Q: The target is RibT from Lactobacillaceae, possibly one domain of it: MLLKYRTDYEKVAMGLLSFVPTLKKIDRLQAELQWYQESDQRQLLLWKDLNQDFSGIVGVEFRPGFVIVELIALTPAVRDTNQTTTILDELADMYPDDKLMGTLATTKVIAKWERAHDGK

The starting binder is an antibody Fv: VH: EVQLVQSGAEVKKPGSSVKVSCKASGGTFSNVYISWVRQAPGQGLEWMGVINFSNGKANYAQKFQGRVTITADESTSTAYMELSSLRSEDTAVYYCARTDFVSGAYSYLAYWGQGTLVTVSS VL: NFMLTQPHSVSESPGKTVTISCTRSSGSIDDYYVQWYQQRPGSAPTTVIYDDDKRPSGVPDRFSGSIDSSSNSASLTISGLKTEDEADYYCQSDYNSPPYEVFGGGTKLTVL

The two are predicted to dock like this:
Amino acid sequence: MLLKYRTDYEKVAMGLLSFVPTLKKIDRLQAELQWYQESDQRQLLLWKDLNQDFSGIVGVEFRPGFVIVELIALTPAVRDTNQTTTILDELADMYPDDKLMGTLATTKVIAKWERAHDGK
Amino acid sequence: EVQLVQSGAEVKKPGSSVKVSCKASGGTFSNVYISWVRQAPGQGLEWMGVINFSNGKANYAQKFQGRVTITADESTSTAYMELSSLRSEDTAVYYCARTDFVSGAYSYLAYWGQGTLVTVSS
Amino acid sequence: NFMLTQPHSVSESPGKTVTISCTRSSGSIDDYYVQWYQQRPGSAPTTVIYDDDKRPSGVPDRFSGSIDSSSNSASLTISGLKTEDEADYYCQSDYNSPPYEVFGGGTKLTVL
Repeated sequence: MLLKYRTDYEKVAMGLLSFVPTLKKIDRLQAELQWYQESDQRQLLLWKDLNQDFSGIVGVEFRPGFVIVELIALTPAVRDTNQTTTILDELADMYPDDKLMGTLATTKVIAKWERAHDGK
Repeated sequence: EVQLVQSGAEVKKPGSSVKVSCKASGGTFSNVYISWVRQAPGQGLEWMGVINFSNGKANYAQKFQGRVTITADESTSTAYMELSSLRSEDTAVYYCARTDFVSGAYSYLAYWGQGTLVTVSS
Repeated sequence: NFMLTQPHSVSESPGKTVTISCTRSSGSIDDYYVQWYQQRPGSAPTTVIYDDDKRPSGVPDRFSGSIDSSSNSASLTISGLKTEDEADYYCQSDYNSPPYEVFGGGTKLTVL
């Protein structure tokens, strides 16, 4: 289940973001978190698994007609499962009037997800 | 057709700065990225950084952090790369490359500029 | 971060087939697209393969790209080698957010 970031989630969000290799240093984590907070066109979403554990984080930027998926990070416990597909399904359901689009780094993951939904 | 036209060759002294321009045409600007890549004589391609035209967010290779600034002017479809505190090791051809992610196609097709030779000599 | 490792040079005779490897040091190659660039002496690079295995318009179908998940590597295969294929070849892939592009060290292809 995707939950919009709130300031009381800061420690959990930084922990999840630290699984992005370029964000392991504290100053980079704080800067990334602040980048999402500086605009209402940017959103962090935390993902709770079926065990009610925060096991993923998604960063998005909104554009006319699109939700740009800036990052997806999963804990090691769920990284090798279908949870990326589940998260993207939930994200698409949350923003049904917009198309999901990737960045340089997320484009292949989005393309794989979109191909699985091509028949619908 | 996408075309990238870069500014002309420059000769610089050590310690100065250089600003190279890259004018992009074609495509949309909703998801245009411009990367900067350099090549020293006889060497391979070295990524310097990238800018997202739509939000102005730049990301830099760690090697160039603090010396490079990449900017965009959306009104003229022009990206700029400025490298400061030049050394002789910065002598290279500087390329820009454009990557689009528009129209629902998740395509990573890059279009390259012609290159800009920057020579740093004392 | 990660590296892309290519052989320094390869050579082969006209009409033959060559394969240039590109091995990713960390992260799954399946999660990020691989591009291949050709650079002839004195020229800017040009794209010969993008998105792992797609050819831009004008690139002959004797150029092909592939991914091998088990070795965490990509390959550029050039069949029916011609003397005009003699060039430097670079692979490139990404590292996710914020975007971070990585080039392989390059491979000099000699057509003998």

Where do they meet?

A: The site includes a loop carrying Thr103, Leu104 and Ala105, helical Thr107 and Lys108, and strands bearing Glu61, Arg63, Glu70, Leu71 and Met101. It extends to helical Glu32 and Trp35 and the loop from Val20 to Leu23. Target residues have no prefix; binder residues take H: or L: for heavy or light, numbered sequentially along each chain. All structures and binding outcomes here are computed, not measured. Each design modifies the best so far, called the template.

Q: How does L:Ile29 to Arg, in CDR-L1, affect predicted binding?

A: Negatively, by a lot. L:Ile29 hydrogen-bonds to Lys108 through its backbone, which arginine could also do. The variant has no reliable pose, so the contacts leave the loss unexplained.

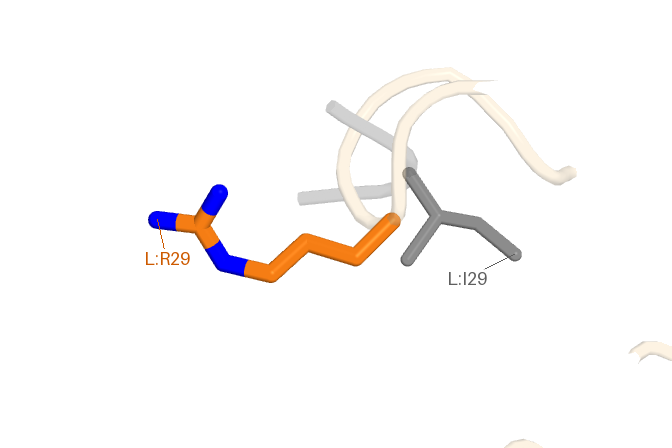
L:Ile29 to Arg has no target residue near enough to draw; close-ups show old side chains gray, new ones orange and target residues blue. Here and below, any dashes link polar atoms that lie close in one sampled model; the text follows the consensus of the predictions, so the two can differ.

Q: Do H:Tyr33 to Arg and H:Tyr108 to Lys give stronger binding than the template's?

A: No, predicted binding weakens. These tyrosines, in CDR-H1 and CDR-H3, both rest against Leu104. The new contacts are uncertain, but charged groups probably make poor partners for that hydrophobic residue.

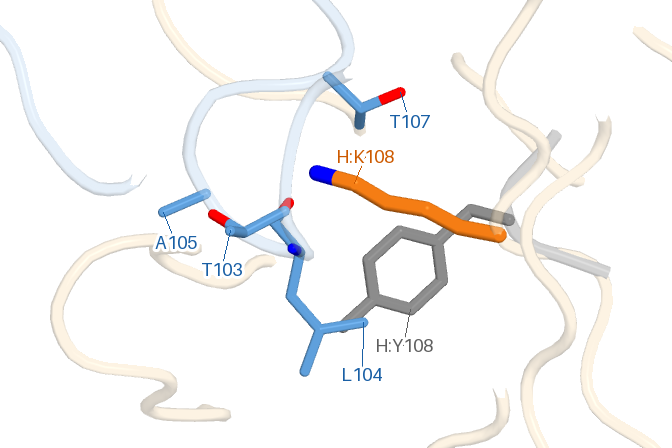
H:Tyr108 to Lys is overlaid on the template's pose beside Leu104 and Thr107.

Q: Is binding worse or better with H:Lys57 to Phe and H:Tyr106 to Met?

A: Worse, as modelled, with no dependable pose. H:Lys57 in CDR-H2 forms a salt bridge with Glu32 and lies against Trp35. H:Tyr106 in CDR-H3 hydrogen-bonds to the Leu100 backbone and contacts Met101, Gly102, Thr107 and Ile110. Losing either the charge or the phenol ring could matter.

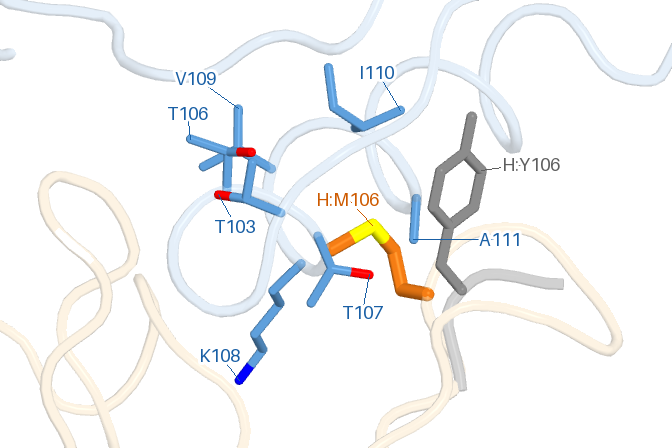
H:Tyr106 to Met is overlaid near Thr107 and Ile110.

Q: What's the effect of H:Asn31 to Phe with L:Ser97 to Asp?

A: Negative, in the prediction. H:Asn31 in CDR-H1 only grazes Arg63, Ile68 and Met101, while L:Ser97 in CDR-L3 hydrogen-bonds to the Glu70 backbone and touches Leu71. Neither replacement can be placed reliably, though nearby Glu32 and Glu70 may repel aspartate.

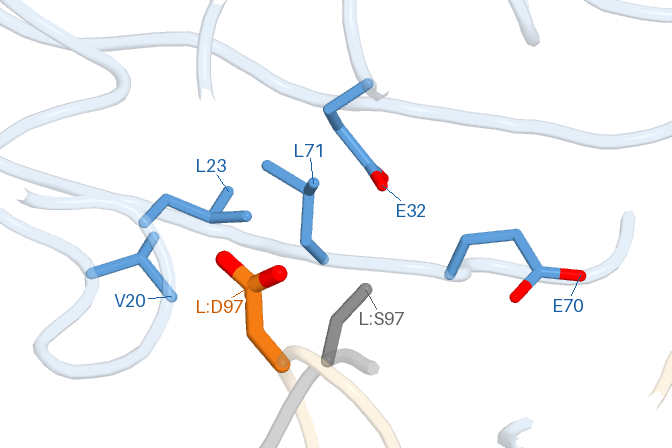
L:Ser97 to Asp is overlaid near Glu32, Glu70 and Leu71.

Q: Do L:Ser97 to Lys and L:Pro98 to Gln strengthen binding?

A: No, predicted binding weakens sharply, leaving the pose uncertain. Lysine may fit poorly where serine meets Glu70 and Leu71. L:Pro98 merely brushes Thr22 and Leu23, but its rigid ring could shape CDR-L3.

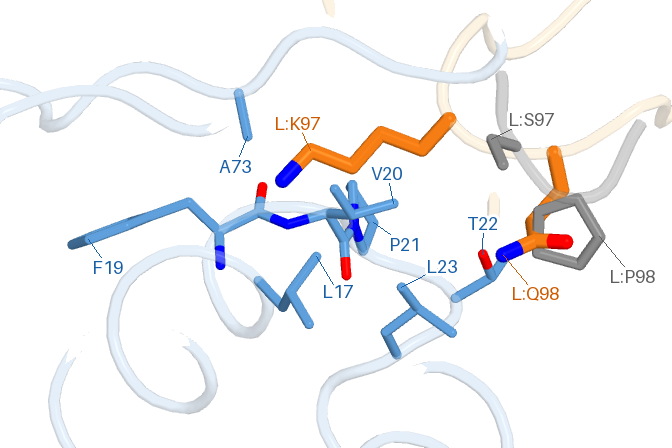
L:Ser97 to Lys and L:Pro98 to Gln are overlaid near Val20, Thr22 and Leu23.

Q: Is binding worse or better with L:Tyr33 to Glu and L:Asn96 to Leu?

A: It is predicted to be worse. L:Tyr33 in CDR-L1 lies against Thr107 and Lys108, whereas L:Asn96 in CDR-L3 hardly reaches Ile72 and Ala105. Losing the ring is a plausible cause, but there is no trustworthy pose to check.

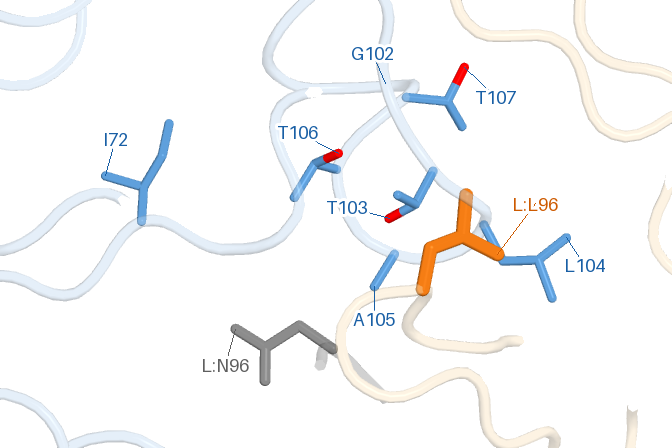
L:Asn96 to Leu is overlaid near Ile72 and Ala105.

Q: What's the effect of L:Tyr95 to Leu alone?

A: Strongly negative, as computed. This CDR-L3 tyrosine sits against Pro21. Leucine's placement is unresolved, but aromatic faces pair well with proline rings, and a branched side chain may be no substitute.

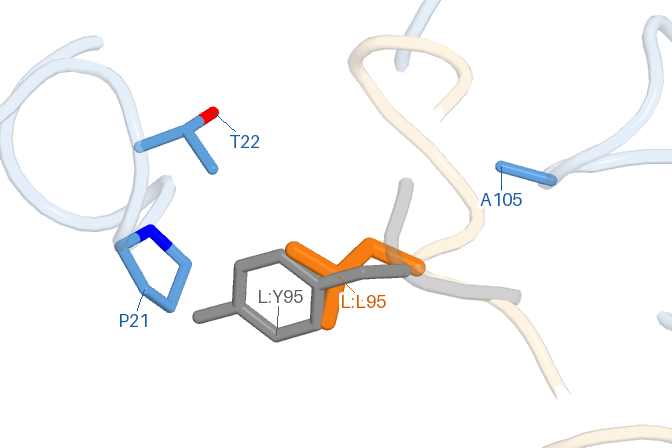
L:Tyr95 to Leu is overlaid near Pro21, Thr22 and Ala105.

Q: Do H:Ser30 to Glu and L:Asp30 to Asn bring stronger binding?

A: No, modelled binding is much weaker, with no settled pose. H:Ser30 in CDR-H1 skims Arg63, and L:Asp30 in CDR-L1 hydrogen-bonds to Lys108 through its backbone. Asparagine could keep that bond, so the contacts offer no clear explanation.

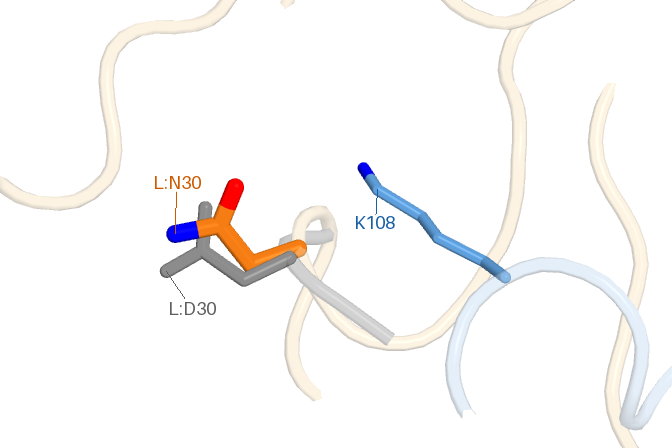
L:Asp30 to Asn is overlaid near Lys108.

Q: Is binding worse or better with L:Asp52 to Ser, in CDR-L2?

A: Worse, by prediction. The aspartate forms a salt bridge with Lys108. The new pose is uncertain, but neutral serine cannot supply that charge pairing, which likely explains the drop.

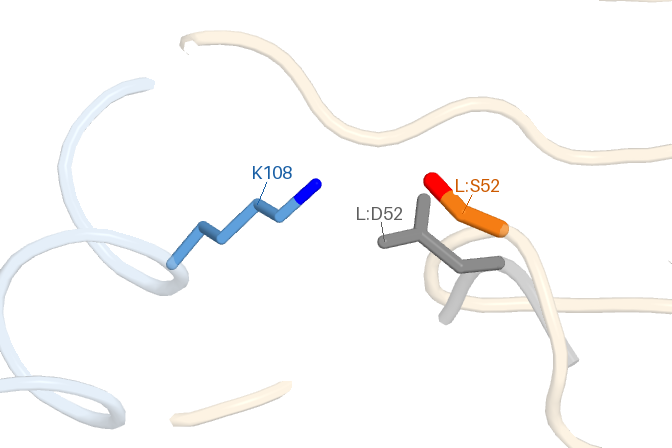
L:Asp52 to Ser is overlaid near Lys108.

Q: What's the effect of L:Tyr33 to Phe with L:Ser97 to Tyr?

A: Strongly positive in the prediction, and this becomes the template. L:Phe33 keeps the contacts with Thr107 and Lys108. L:Tyr97 gives up serine's bond to Glu70 but nestles among Val20, Leu23, Glu32, Glu70 and Leu71, hydrogen-bonding to Glu32 and, through its backbone, Thr22. Filling that space probably helps, though neither mutation is tested alone. Elsewhere, H:Asn31 gains packing with Ile68 and H:Phe101 with Met101, while H:Tyr106 loses packing with Met101 and Thr107, and L:Ile29 loses its bond to Lys108.

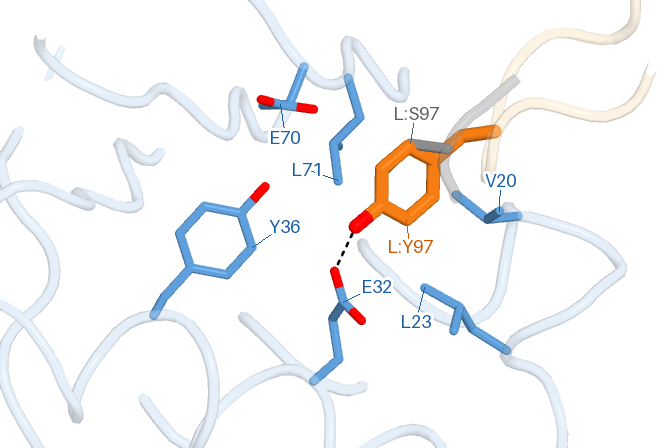
L:Ser97 to Tyr is shown with Val20, Leu23, Glu32, Tyr36, Glu70 and Leu71.

Q: Do H:Asn52 to Ser and L:Phe33 to Thr give stronger binding than this template's?

A: No, predicted binding falls steeply, and no reliable pose emerges. H:Asn52 in CDR-H2 makes only glancing contact with Arg63, so the larger cost may be that small threonine cannot cover Thr107 and Lys108 as a ring does.

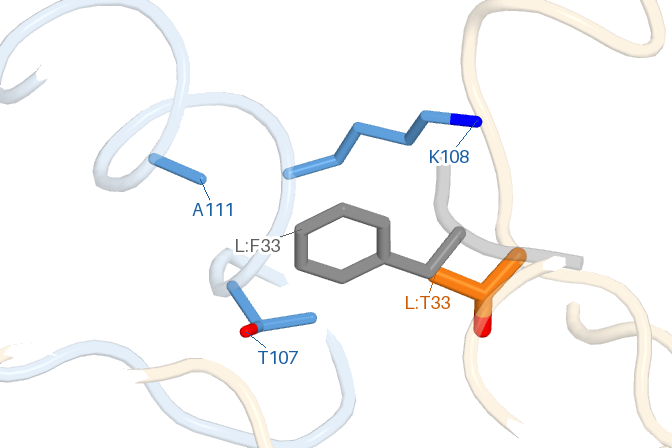
L:Phe33 to Thr is shown with Thr107, Lys108 and Ala111.

Q: Is binding worse or better with H:Lys57 to Arg?

A: Better, as modelled, and the mutation is kept. Arginine retains both the Glu32 salt bridge and the Trp35 contact; its broad, flat guanidinium group may suit the carboxylate and aromatic ring better. H:Asn52 also gains a hydrogen bond to Arg63, and H:Asn31 settles against Met101.

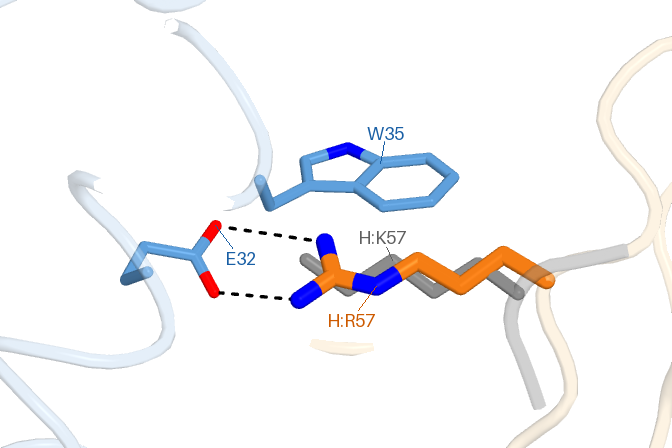
H:Lys57 to Arg is shown with Glu32 and Trp35.

Q: What's the effect of H:Phe101 to Thr with L:Tyr32 to Ile?

A: Strongly negative for predicted binding. H:Phe101 in CDR-H3 spans Met101 through Leu104, plus Thr107, and L:Tyr32 in CDR-L1 covers Ala105. The new contacts are unknown, but smaller, beta-branched side chains may fit this stretch poorly.

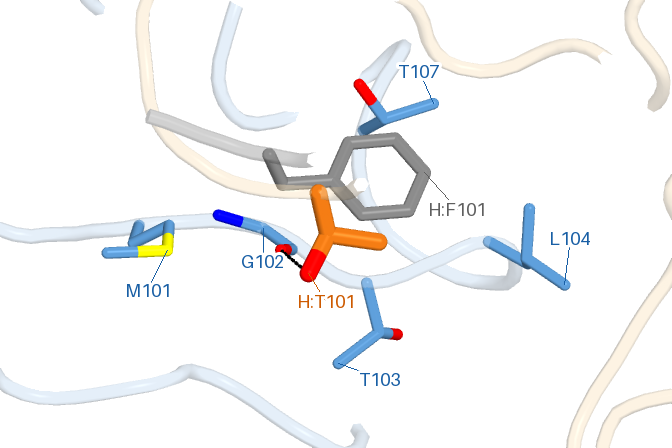
H:Phe101 to Thr is shown with Met101 through Leu104 and Thr107.

Q: Do H:Asn52 to Asp and L:Asn96 to Gly strengthen binding?

A: No, computed binding weakens. H:Asp52 turns the hydrogen bond with Arg63 into a salt bridge, but sits near Glu61, whose repulsion may offset the gain. L:Gly96 still grazes Ala105, no longer reaches Ile72, and may loosen its loop. H:Asn31 and H:Phe101 also lose packing, although H:Ser54 and H:Tyr108 gain some.

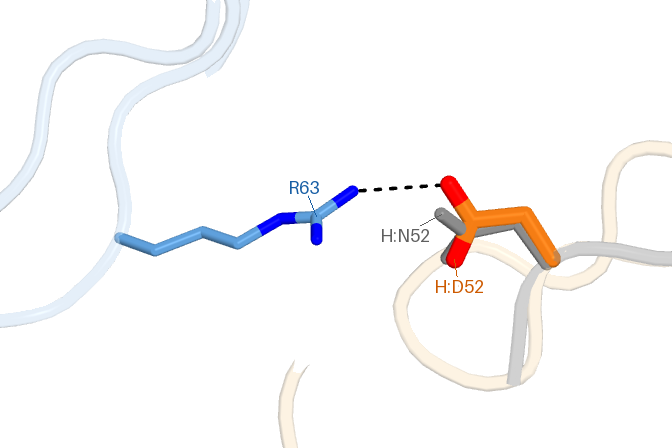
H:Asn52 to Asp is shown with Arg63.

Q: Is binding worse or better with H:Phe101 to Leu and L:Phe33 to Trp?

A: Better, the prediction says, and both join the template. Yet each contacts less of the target: H:Leu101 keeps Thr103 and Thr107, and L:Trp33 keeps Lys108 while leaving Thr107 and Ala111. H:Val102 now meets Met101, but L:Pro98 loses Thr22 and L:Lys54 approaches the similarly charged Arg115. These contacts don't readily explain the improvement.

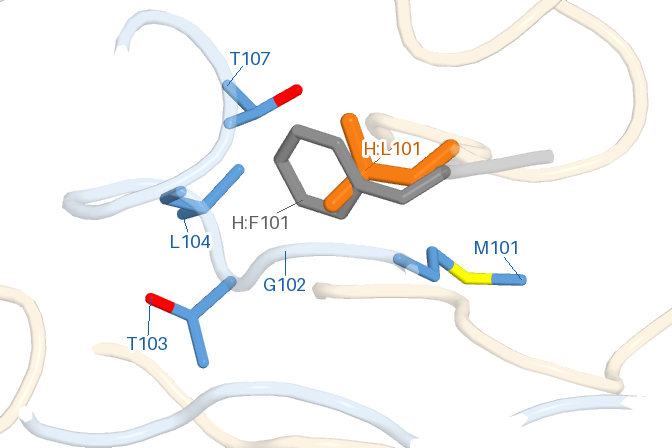
H:Phe101 to Leu is shown with Met101 through Leu104 and Thr107.

Q: What's the effect of H:Ser30 to Asn with H:Tyr33 to Arg?

A: Strongly negative, as predicted, with no credible pose. In the template, the H:Ser30 backbone hydrogen-bonds to Arg63, and H:Tyr33 covers Thr103 and Leu104. Both designs containing H:Arg33 lose ground, suggesting that charge is unwelcome there, though each carries another mutation.

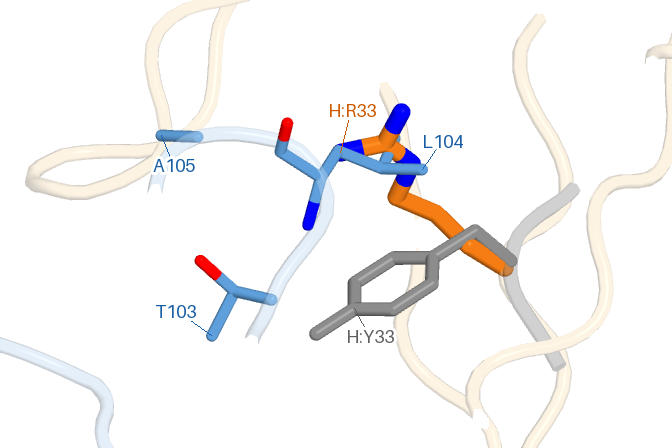
H:Tyr33 to Arg is overlaid near Thr103, Leu104 and Ala105.

Q: Which design is best overall?

A: The one carrying H:Lys57 to Arg, H:Phe101 to Leu, L:Tyr33 to Trp and L:Ser97 to Tyr, predicted to bind far better than the start: VH: EVQLVQSGAEVKKPGSSVKVSCKASGGTFSNVYISWVRQAPGQGLEWMGVINFSNGRANYAQKFQGRVTITADESTSTAYMELSSLRSEDTAVYYCARTDLVSGAYSYLAYWGQGTLVTVSS VL: NFMLTQPHSVSESPGKTVTISCTRSSGSIDDYWVQWYQQRPGSAPTTVIYDDDKRPSGVPDRFSGSIDSSSNSASLTISGLKTEDEADYYCQSDYNYPPYEVFGGGTKLTVL

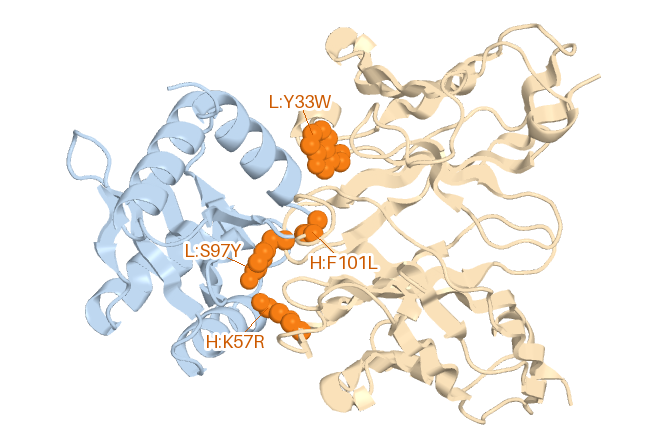
The final complex shows the target pale blue, the binder pale orange and the side chains that differ from the start as orange spheres.

Q: What does this target want from a binder?

A: The predictions favor uncharged cover around Thr103, Leu104 and Thr107, supplied by H:Tyr33, H:Thr99, H:Tyr108, L:Pro99 and a hydrophobic leucine or phenylalanine at H:101. At Lys108, they favor acidic L:Asp52 alongside an aromatic ring at L:33. Around Glu32, they favor H:Arg57 against Trp35, and L:Tyr97, which reaches Val20, Leu23 and Leu71 and ends up hydrogen-bonded to Glu32 and Tyr36. Neutral H:Asn52 and H:Asn55 appear to suit the mixed charges of Arg63 and Glu61.

They disfavor arginine at L:29, leucine at L:95 and serine at L:52, each tested alone. Less certainly, because the mutations come in pairs, they also argue against charge at H:33, H:52, H:108 or L:97, threonine at H:101, and removing the ring at L:33.